The target was a CopZ zinc binding domain-containing protein from Planctomycetota.

Target sequence: MNKAFVREPEPDGRAFCPLCGSLGSPVEHAILDRHIQPEARGLVGDSAWFCSFPRCDAAYFNLFNAVVRVEQLSAAVYPKDLDAPICACFGLNYDDVAADAAADAPTRIRANLARAKSSARCEELAADGRSCLSAIQELYQRLRKEVETE

Starting minibinder sequence: SVDLKALELAKAVVKEEAPDLPVDLDEEYPYISYEDGEKYENFFYFTPTGIIVVRVSEDGNTYFRYQN

Structure prediction before any mutation:
């Protein structure tokens, strides 16, 4: 009988960081290969979740509570290091988005995306496996709300 | 490549949801995302003060978000 393995996941496939309890973002093996130092890569196998809580030392974790820590990454990653690029190929970072939010105009963001669109390349995936455009919009939205409430 | 049907839906949503905003509907920034295994085609548009995102499912359902 050739039944596929049936797991008892969370009802919606959610997994939570064993260190901080934050909801993890699922990532594929290509993301893990890119962001984890070779000597630590074997800690989490081919399926893991990214812990996006900025102050948590866990970067990736799996269903067996194995953890890859921030210092075991190949380079600094957003949002663990706010100096790390949100969009690595053109260097857009937290400070660029914050400047646009304070100025009430997304000029740096727009210029960065215009360069990316005219380029043959921007292949890097975010550490959380999501498009950097999504991360940029979410950050701009949050920072605009903070400016407006000051 | 850009799904032209999704793009036309996104432009229509921007016109419907933000009719008074100065948006260049020919300056779109598309990206693909997956939520719970379902594929979405997403489109960024800019206003002078904000970002519009339209998300289009494979079935043609749309979602509109604007933050200025």
């Amino acid at each position: 009988m050739n039944k596929a393995f049936v797991r008892e996941p969370e009802p919606d496939g959610r997994a939570f960081c064993p260190l901080c309890g934050s909801l993890g973002s699922p990532v594929e093996h290509a993301i893990l290969d890119r962001h984890i130092q070779p000597e630590a890569r074997g800690l989490v196998g081919d399926s893991a979740w990214f812990c996006s809580f900025p102050r948590c030392d866990a970067a990736y974790f799996n269903l067996f509570n194995a953890v890859v820590r921030v210092e075991q990454l190949s380079a600094a990653v957003y949002p663990k290091d706010l100096d790390a690029p949100i969009c690595a190929c053109f260097g857009l970072n937290y400070d660029d988005v914050a400047a646009d939010a304070a100025a009430d105009a997304p000029t740096r963001i727009r210029a960065n995306l215009a360069r990316a669109k005219s380029s043959a390349r921007c292949e890097e995936l975010a550490a959380d496996g999501r498009s950097c455009l999504s991360a940029i919009q979410e950050l701009y939205q949050r920072l605009r709300k903070e400016v407006e409430t000051e | 490549s850009v799904d032209l049907k999704a793009l036309e839906l996104a432009k229509a949503v921007v016109k419907e949801e933000a009719p008074d905003l100065p948006v260049d509907l020919d300056e779109e920034y598309p990206y693909i995302s997956y939520e719970d295994g379902e594929k979405y085609e997403n489109f960024f548009y800019f206003t002078p003060t904000g970002i519009i995102v339209v998300r289009v499912s494979e079935d043609g359902n749309t979602y509109f978000r604007y933050q200025n």

All the structures and binding effects described here were predicted by computation, and none was measured.

The first mutant, P48D with I51K, was predicted to be a far worse binder than the starting design. The binder's Ile51, on strand 3, had rested against the target's Pro106, Ile109 and Tyr140, while its loop residue Pro48 only grazed target residues Asp104 to Pro106. The mutant could not be placed reliably on the target. A charged lysine on that nonpolar patch was a plausible cause, though the two substitutions were not separated. The start remained the working design.

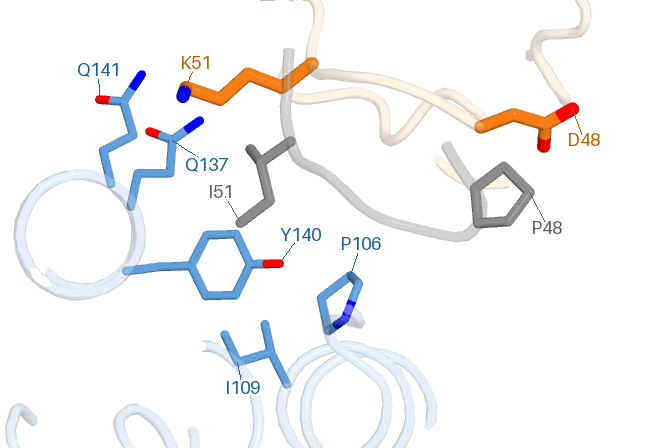
I51K and P48D near the target's Pro106, Ile109 and Tyr140, with old side chains in gray, new ones in orange and target residues in blue. Only one of the repeated predictions is pictured each time, with dashes for its possible hydrogen bonds; the text counts only contacts that most of the models share.

The T49G and I51Y mutant was built from the working design and was modelled as much the weaker binder. The binder's Thr49 had lightly brushed the target's Asp104 to Pro106 loop and Tyr140, and after the change no dependable complex emerged. Tyrosine may have been too bulky for the space Ile51 filled, or glycine may have loosened the binder's loop.

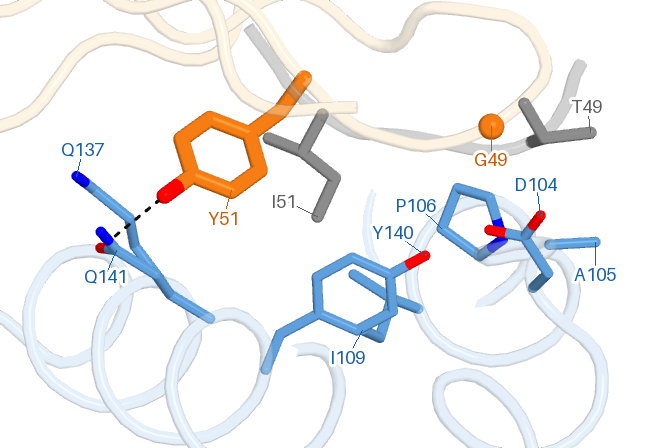
I51Y and T49G, with target residues including Asp104, Pro106, Ile109 and Tyr140.

With F46W and I51V in place, binding was expected to be severely compromised. The binder's Phe46, on strand 2, had nestled among the target's Pro106, Ile109, Arg110 and Leu113, sharing part of that surface with Ile51. The mutant had no convincing bound arrangement. Tryptophan enlarged one side chain and valine shortened its neighbor, and either could have spoiled a close fit.

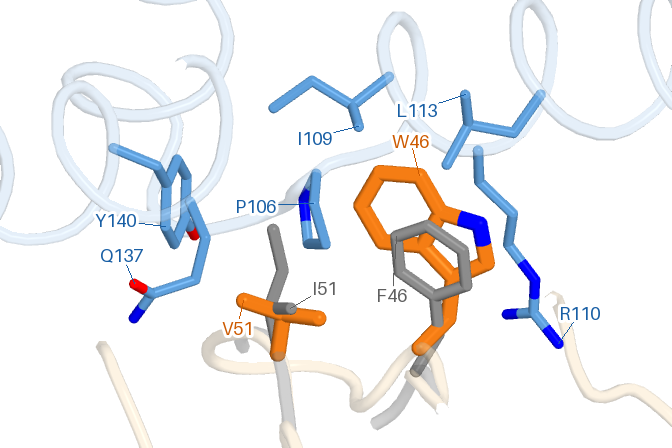
F46W and I51V laid onto the earlier design's pose, beside the target's Pro106, Ile109, Arg110, Leu113 and Tyr140.

A quick look at the prediction for F46Y with P48V suggested that the pair hurt binding badly. The binder's position became uncertain, leaving no new contacts to read. Tyrosine kept the ring of Phe46 but added a hydroxyl, which is costly to bury without a good partner, while valine removed proline's restraint on the nearby loop. Neither substitution was kept.

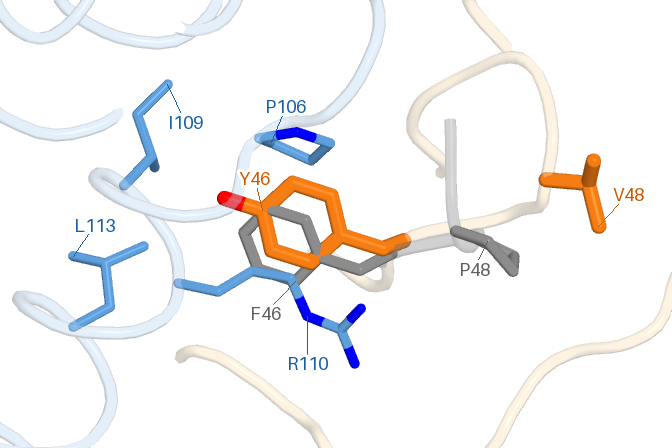
F46Y and P48V beside the target's Pro106, Ile109, Arg110 and Leu113.

Swapping in P48D and Q67T gave a far stronger predicted binder. On strand 4, the binder's Gln67 had lain against the target's Gln141 and Arg144, and Thr67 kept both while adding Tyr140. Threonine's short, branched side chain suits a strand and may have seated this one better against the target helix. The binder's Asp48 still skimmed the target's Asp104 and Ala105, but no longer Pro106. The credit belonged to the pair, and both were carried into the new working design. With aspartate tolerated here, I51K looked the likelier culprit in the first mutant.

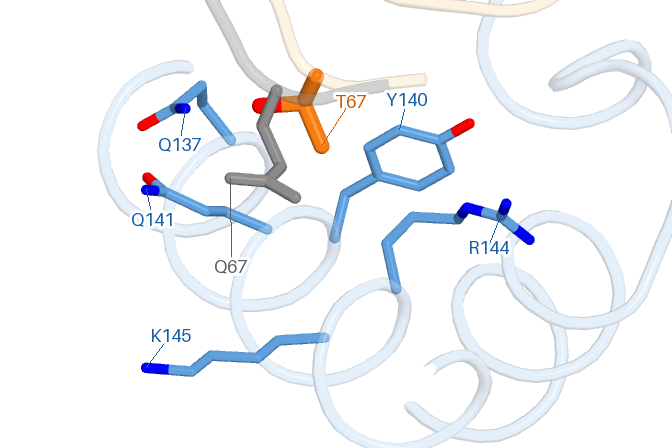
Q67T among target residues including Tyr140, Gln141 and Arg144.

The S1D and R65V mutant was computed to be about as good a binder as the working design, which stayed unchanged. Binder position 1 had no lasting contact with the target as either serine or aspartate. On strand 4, Arg65 had leaned on the target's Gln141 and hydrogen-bonded to it, whereas valine made only glancing contact with Gln137 and Gln141. That hydrogen bond therefore appeared dispensable.

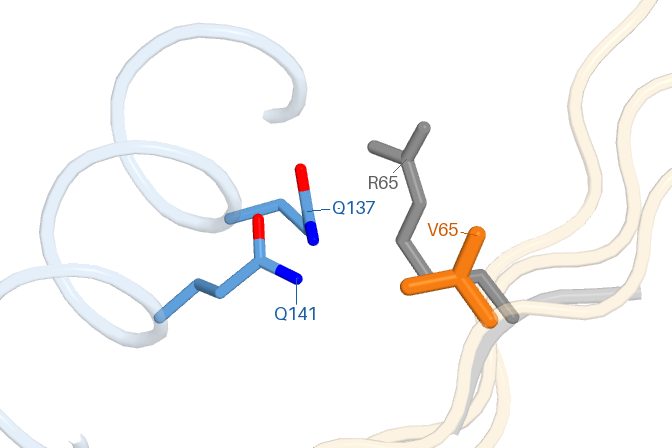
R65V beside the target's Gln137 and Gln141.

Next, F46Y and R65L were made on the working design, and the mutant was predicted to bind much more weakly. The binder's Tyr46 still met the target's Pro106, Ile109 and Arg110, and it hydrogen-bonded to the backbone of the latter two, but it lost Leu113. The binder's Leu65 lay against the target's Gln137 and Gln141 without arginine's hydrogen bond. Since that bond had just looked expendable, suspicion fell on the tyrosine, whose polar contacts may not have repaid the lost nonpolar packing.

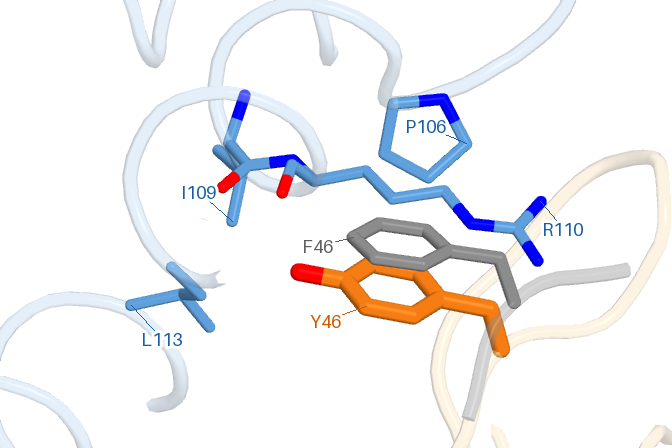
F46Y with the target's Pro106, Ile109, Arg110 and Leu113.

Making D26E and Y31F was expected to leave binding essentially untouched. Neither acid at binder position 26 engaged the target consistently. On strand 1, Phe31 covered the same target residues as Tyr31 had, namely Ser131, Leu133 and Ser134, which suggested that the ring mattered more than its hydroxyl. The pair was not carried forward.

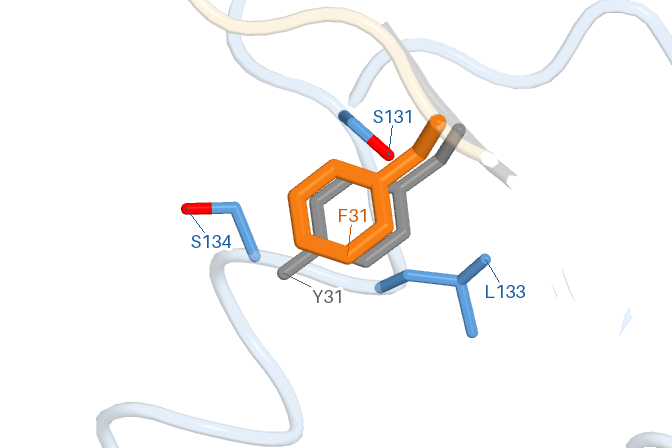
Y31F beside the target's Ser131, Leu133 and Ser134.

F46Y paired with N68L seemed, in the prediction, to do binding serious harm. The binder's terminal Asn68 had made a backbone hydrogen bond with the target's Arg144, but the mutant gave no trustworthy complex to compare. A backbone bond need not depend on the side chain, so the recurring hydroxyl at position 46 was the more likely problem.

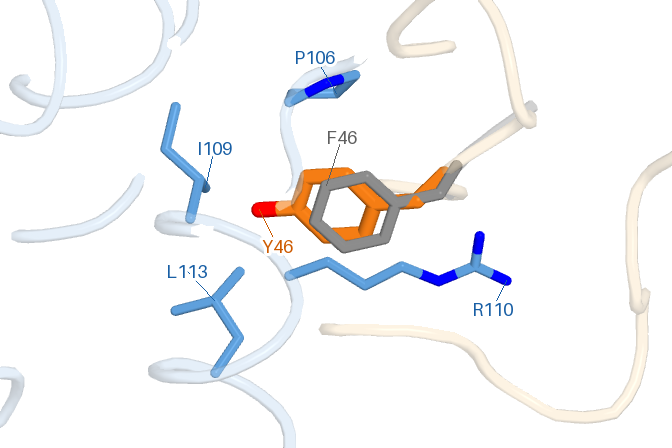
F46Y laid onto the earlier design's pose, near the target's Pro106, Ile109, Arg110 and Leu113.

With E28D and Y29F swapped in, predicted binding ended up much like that of the working design. The binder's Asp28 kept the backbone hydrogen bond that Glu28 had made to the target's Lys117 and added a salt bridge to it, with no evident benefit. On strand 1, Phe29 lay across the target's Leu113, Ala114 and Lys117 just as Tyr29 had, so this hydroxyl also seemed unnecessary. Neither substitution was retained.

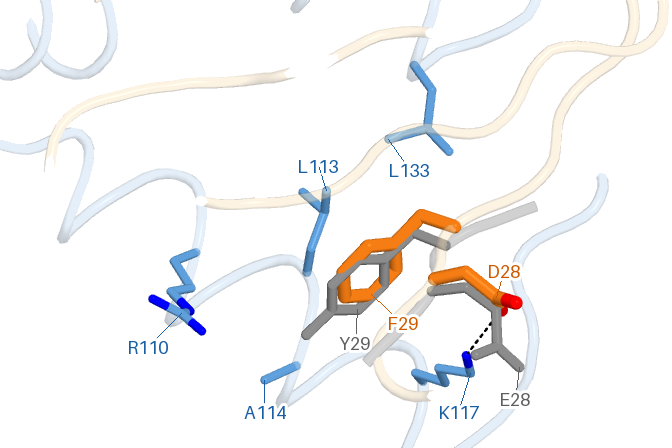
Y29F and E28D near the target's Leu113, Ala114 and Lys117.

The I32N and F46Y mutant was a far worse binder than the working design in the model. The binder's Ile32, on strand 1, had made only faint contact with the target's Ser131, and the mutant found no well-defined position. Asparagine might have unsettled the strand, but Tyr46 had now accompanied a large predicted loss alongside four different partners, making it the stronger suspect.

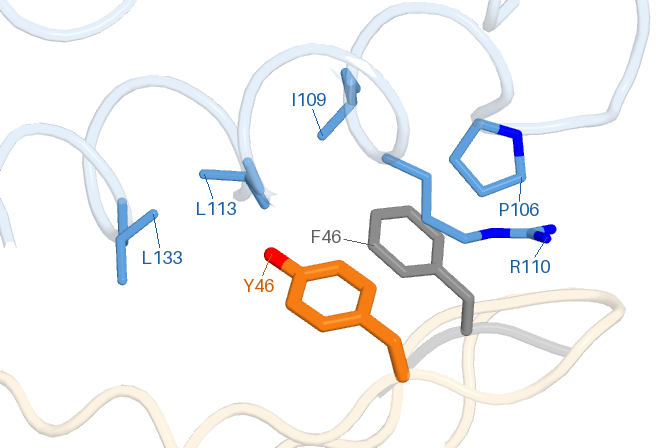
F46Y among the target's Pro106, Ile109, Arg110, Leu113 and Leu133.

Built from the same working design, the Y29Q and F44Y mutant was computed to be the weaker binder by a wide margin. The binder's Phe44, on strand 2, had pressed against the target's Leu113, Leu133 and Gln137, sharing Leu113 with the binder's Tyr29. The new complex was too uncertain to interpret. Glutamine removed a ring and tyrosine added a hydroxyl, so both brought polarity to a largely nonpolar surface, and either could have been responsible.

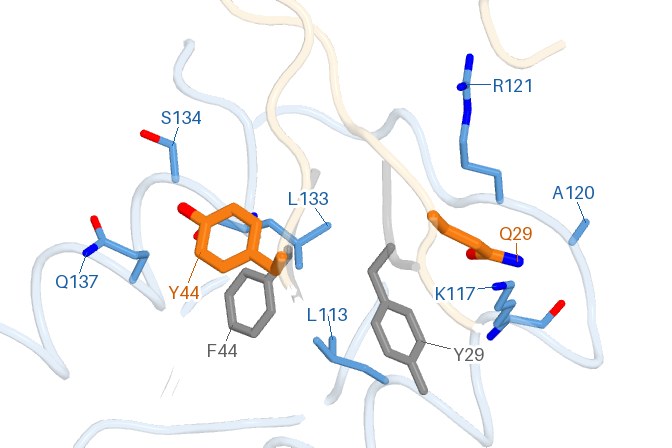
F44Y and Y29Q laid onto the earlier design's pose, near the target's Leu113, Lys117, Leu133 and Gln137.

Introducing E27K and E28D was expected to compromise binding heavily. The binder's Glu27 had formed a salt bridge with the target's Arg110, and its Glu28 a backbone hydrogen bond with the target's Lys117. Neither replacement held a steady contact, and the binder shifted on the target. Since Asp28 had been tolerated earlier, placing a positive lysine near Arg110 may have helped release this loop, although the effect could have depended on the combination.

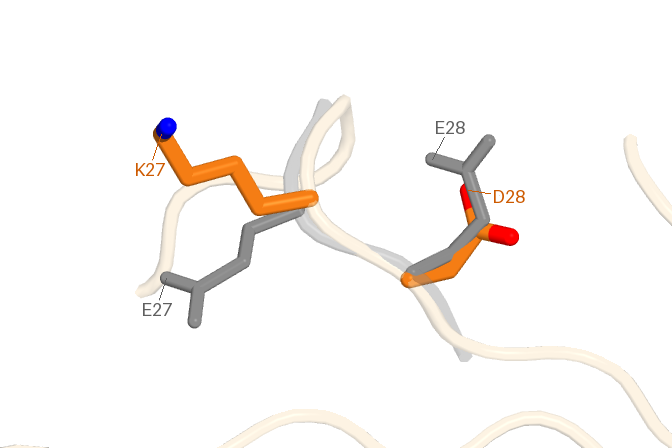
E28D and E27K, with the old binder laid onto the new pose and no target residue near enough to be drawn.

At a glance, Y29W with Y31S looked very damaging to predicted binding. The binder's two tyrosines had covered target surface around Leu113 and Leu133, and without them no credible docking emerged. Phenylalanine had been tolerated at each position, which pointed to size and shape: tryptophan may have crowded one site, or serine left the other uncovered.

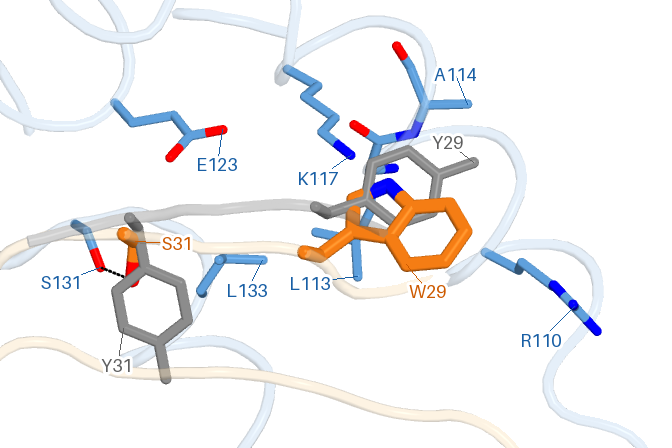
Y29W and Y31S with the target's Leu113, Ala114, Lys117, Ser131 and Leu133.

Swapping in E27K and F44I left the binder stronger in the prediction. Its Ile44 kept phenylalanine's contacts with the target's Leu133 and Gln137 but gave up Leu113, and E27K again removed the salt bridge to Arg110. Elsewhere, the binder's Tyr31 gained packing and a hydrogen bond with the target's Gln137, and its Thr47 gained a backbone hydrogen bond to the target's Arg110. The smaller isoleucine may have let the sheet settle more snugly, though neither substitution was tested alone. Both entered the working design, and the result implied that losing the salt bridge was not by itself enough to explain the earlier drop.

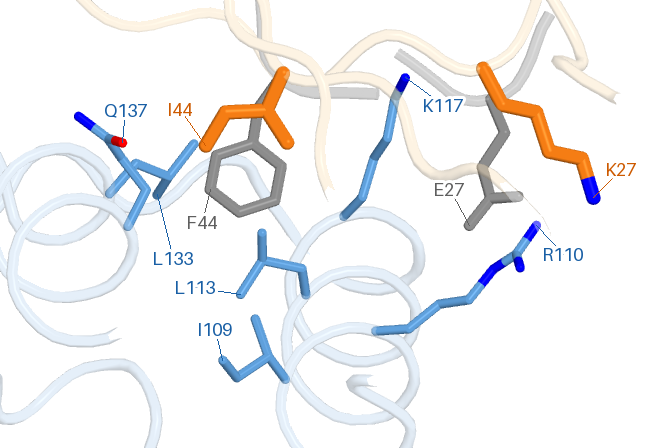
F44I and E27K near the target's Arg110, Leu113, Leu133 and Gln137.

The Y31Q and F46I mutant was predicted to be a far worse binder than this new working design. It removed the ring that lay over the target's Ser131, Leu133, Ser134 and Gln137, along with the one set among Pro106, Ile109, Arg110 and Leu113. No reliable placement remained. A flexible glutamine and a smaller isoleucine may have covered those surfaces poorly, but the loss could not be divided between them.

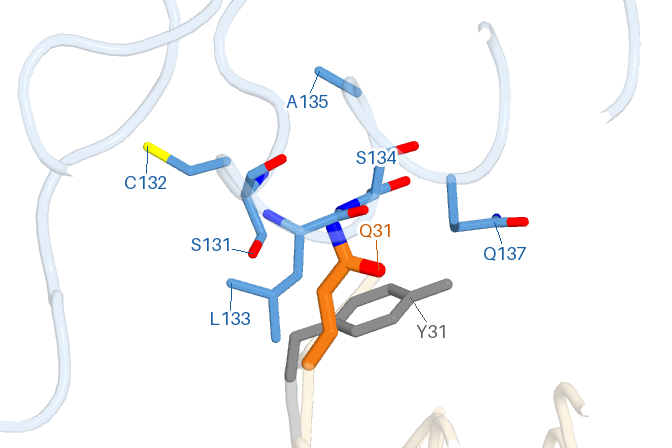
Y31Q laid onto the earlier design's pose, beside the target's Ser131, Leu133, Ser134 and Gln137.

The G50M and T67N mutant, also derived from the working design, was modelled as a much weaker binder. The binder's Gly50 had only skirted the target's Pro106 and Tyr140, while its Thr67 had rested on the target's Tyr140, Gln141 and Arg144. The mutant's binding mode was unresolved. Methionine may have strained a loop that relied on glycine's flexibility, and asparagine, which favors strands less than threonine does, may have weakened the packing of strand 4.

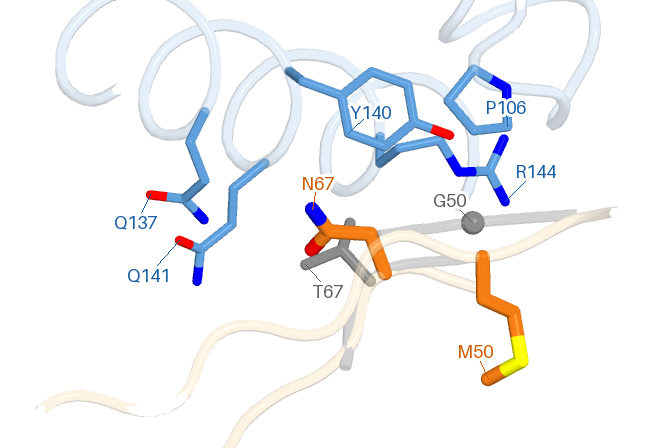
T67N and G50M near the target's Pro106, Tyr140, Gln141 and Arg144.

With Y31F and T49N made, binding was expected to be largely unaffected. The binder's Phe31 kept the packing against the target's Ser131, Leu133, Ser134 and Gln137 but lost the hydrogen bond to Gln137, again suggesting that the ring did the work. The binder's Asn49, like Thr49, only brushed the target's Asp104 to Pro106 loop and Tyr140. The pair was not adopted.

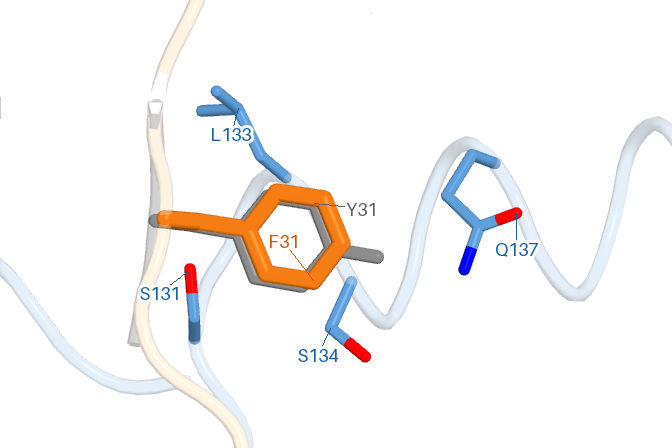
Y31F beside the target's Ser131, Leu133, Ser134 and Gln137.

The best design overall carried E27K, F44I, P48D and Q67T. It was predicted to bind far better than the start, with a confidently modelled interface.

Final minibinder sequence: SVDLKALELAKAVVKEEAPDLPVDLDKEYPYISYEDGEKYENFIYFTDTGIIVVRVSEDGNTYFRYTN

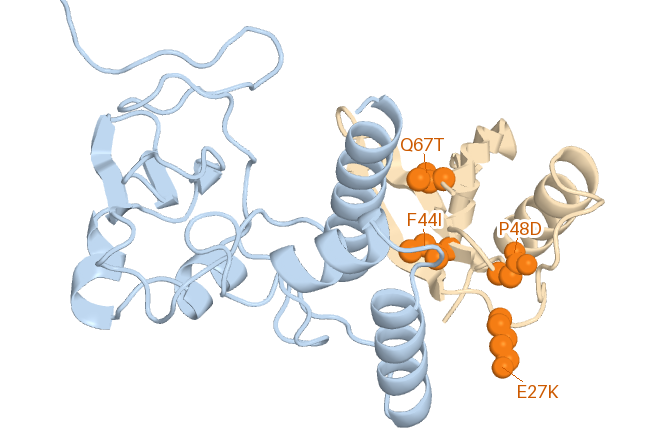
The whole final complex, with the target in pale blue, the binder in pale orange and the side chains that differ from the start as orange spheres.

The predictions favored a binder that laid closely fitted, mostly nonpolar side chains from its strands across the target's helices. At the center were the binder's Phe46 and Ile51, sharing the target's Pro106 and Ile109. Every mutant with tyrosine, tryptophan or isoleucine at 46, or lysine, tyrosine or valine at 51, fared far worse. Each carried a second substitution, so the case against Tyr46, which recurred, was the firmest.

Binder positions 29 and 31 did well with either tyrosine or phenylalanine over the target's Leu113 and Leu133, while mutants that removed or enlarged those rings did poorly. Branched side chains featured in both gains: nonpolar Ile44 against the target's Leu133 and Gln137, and compact Thr67 against its Tyr140, Gln141 and Arg144. The binder's Gly50 looked safest left alone. Side-chain salt bridges and hydrogen bonds from binder positions 27, 31 and 65 could each be given up in at least one setting, so the predictions favored preserving the fit of the central side chains and keeping extra bulk and polar groups away from them.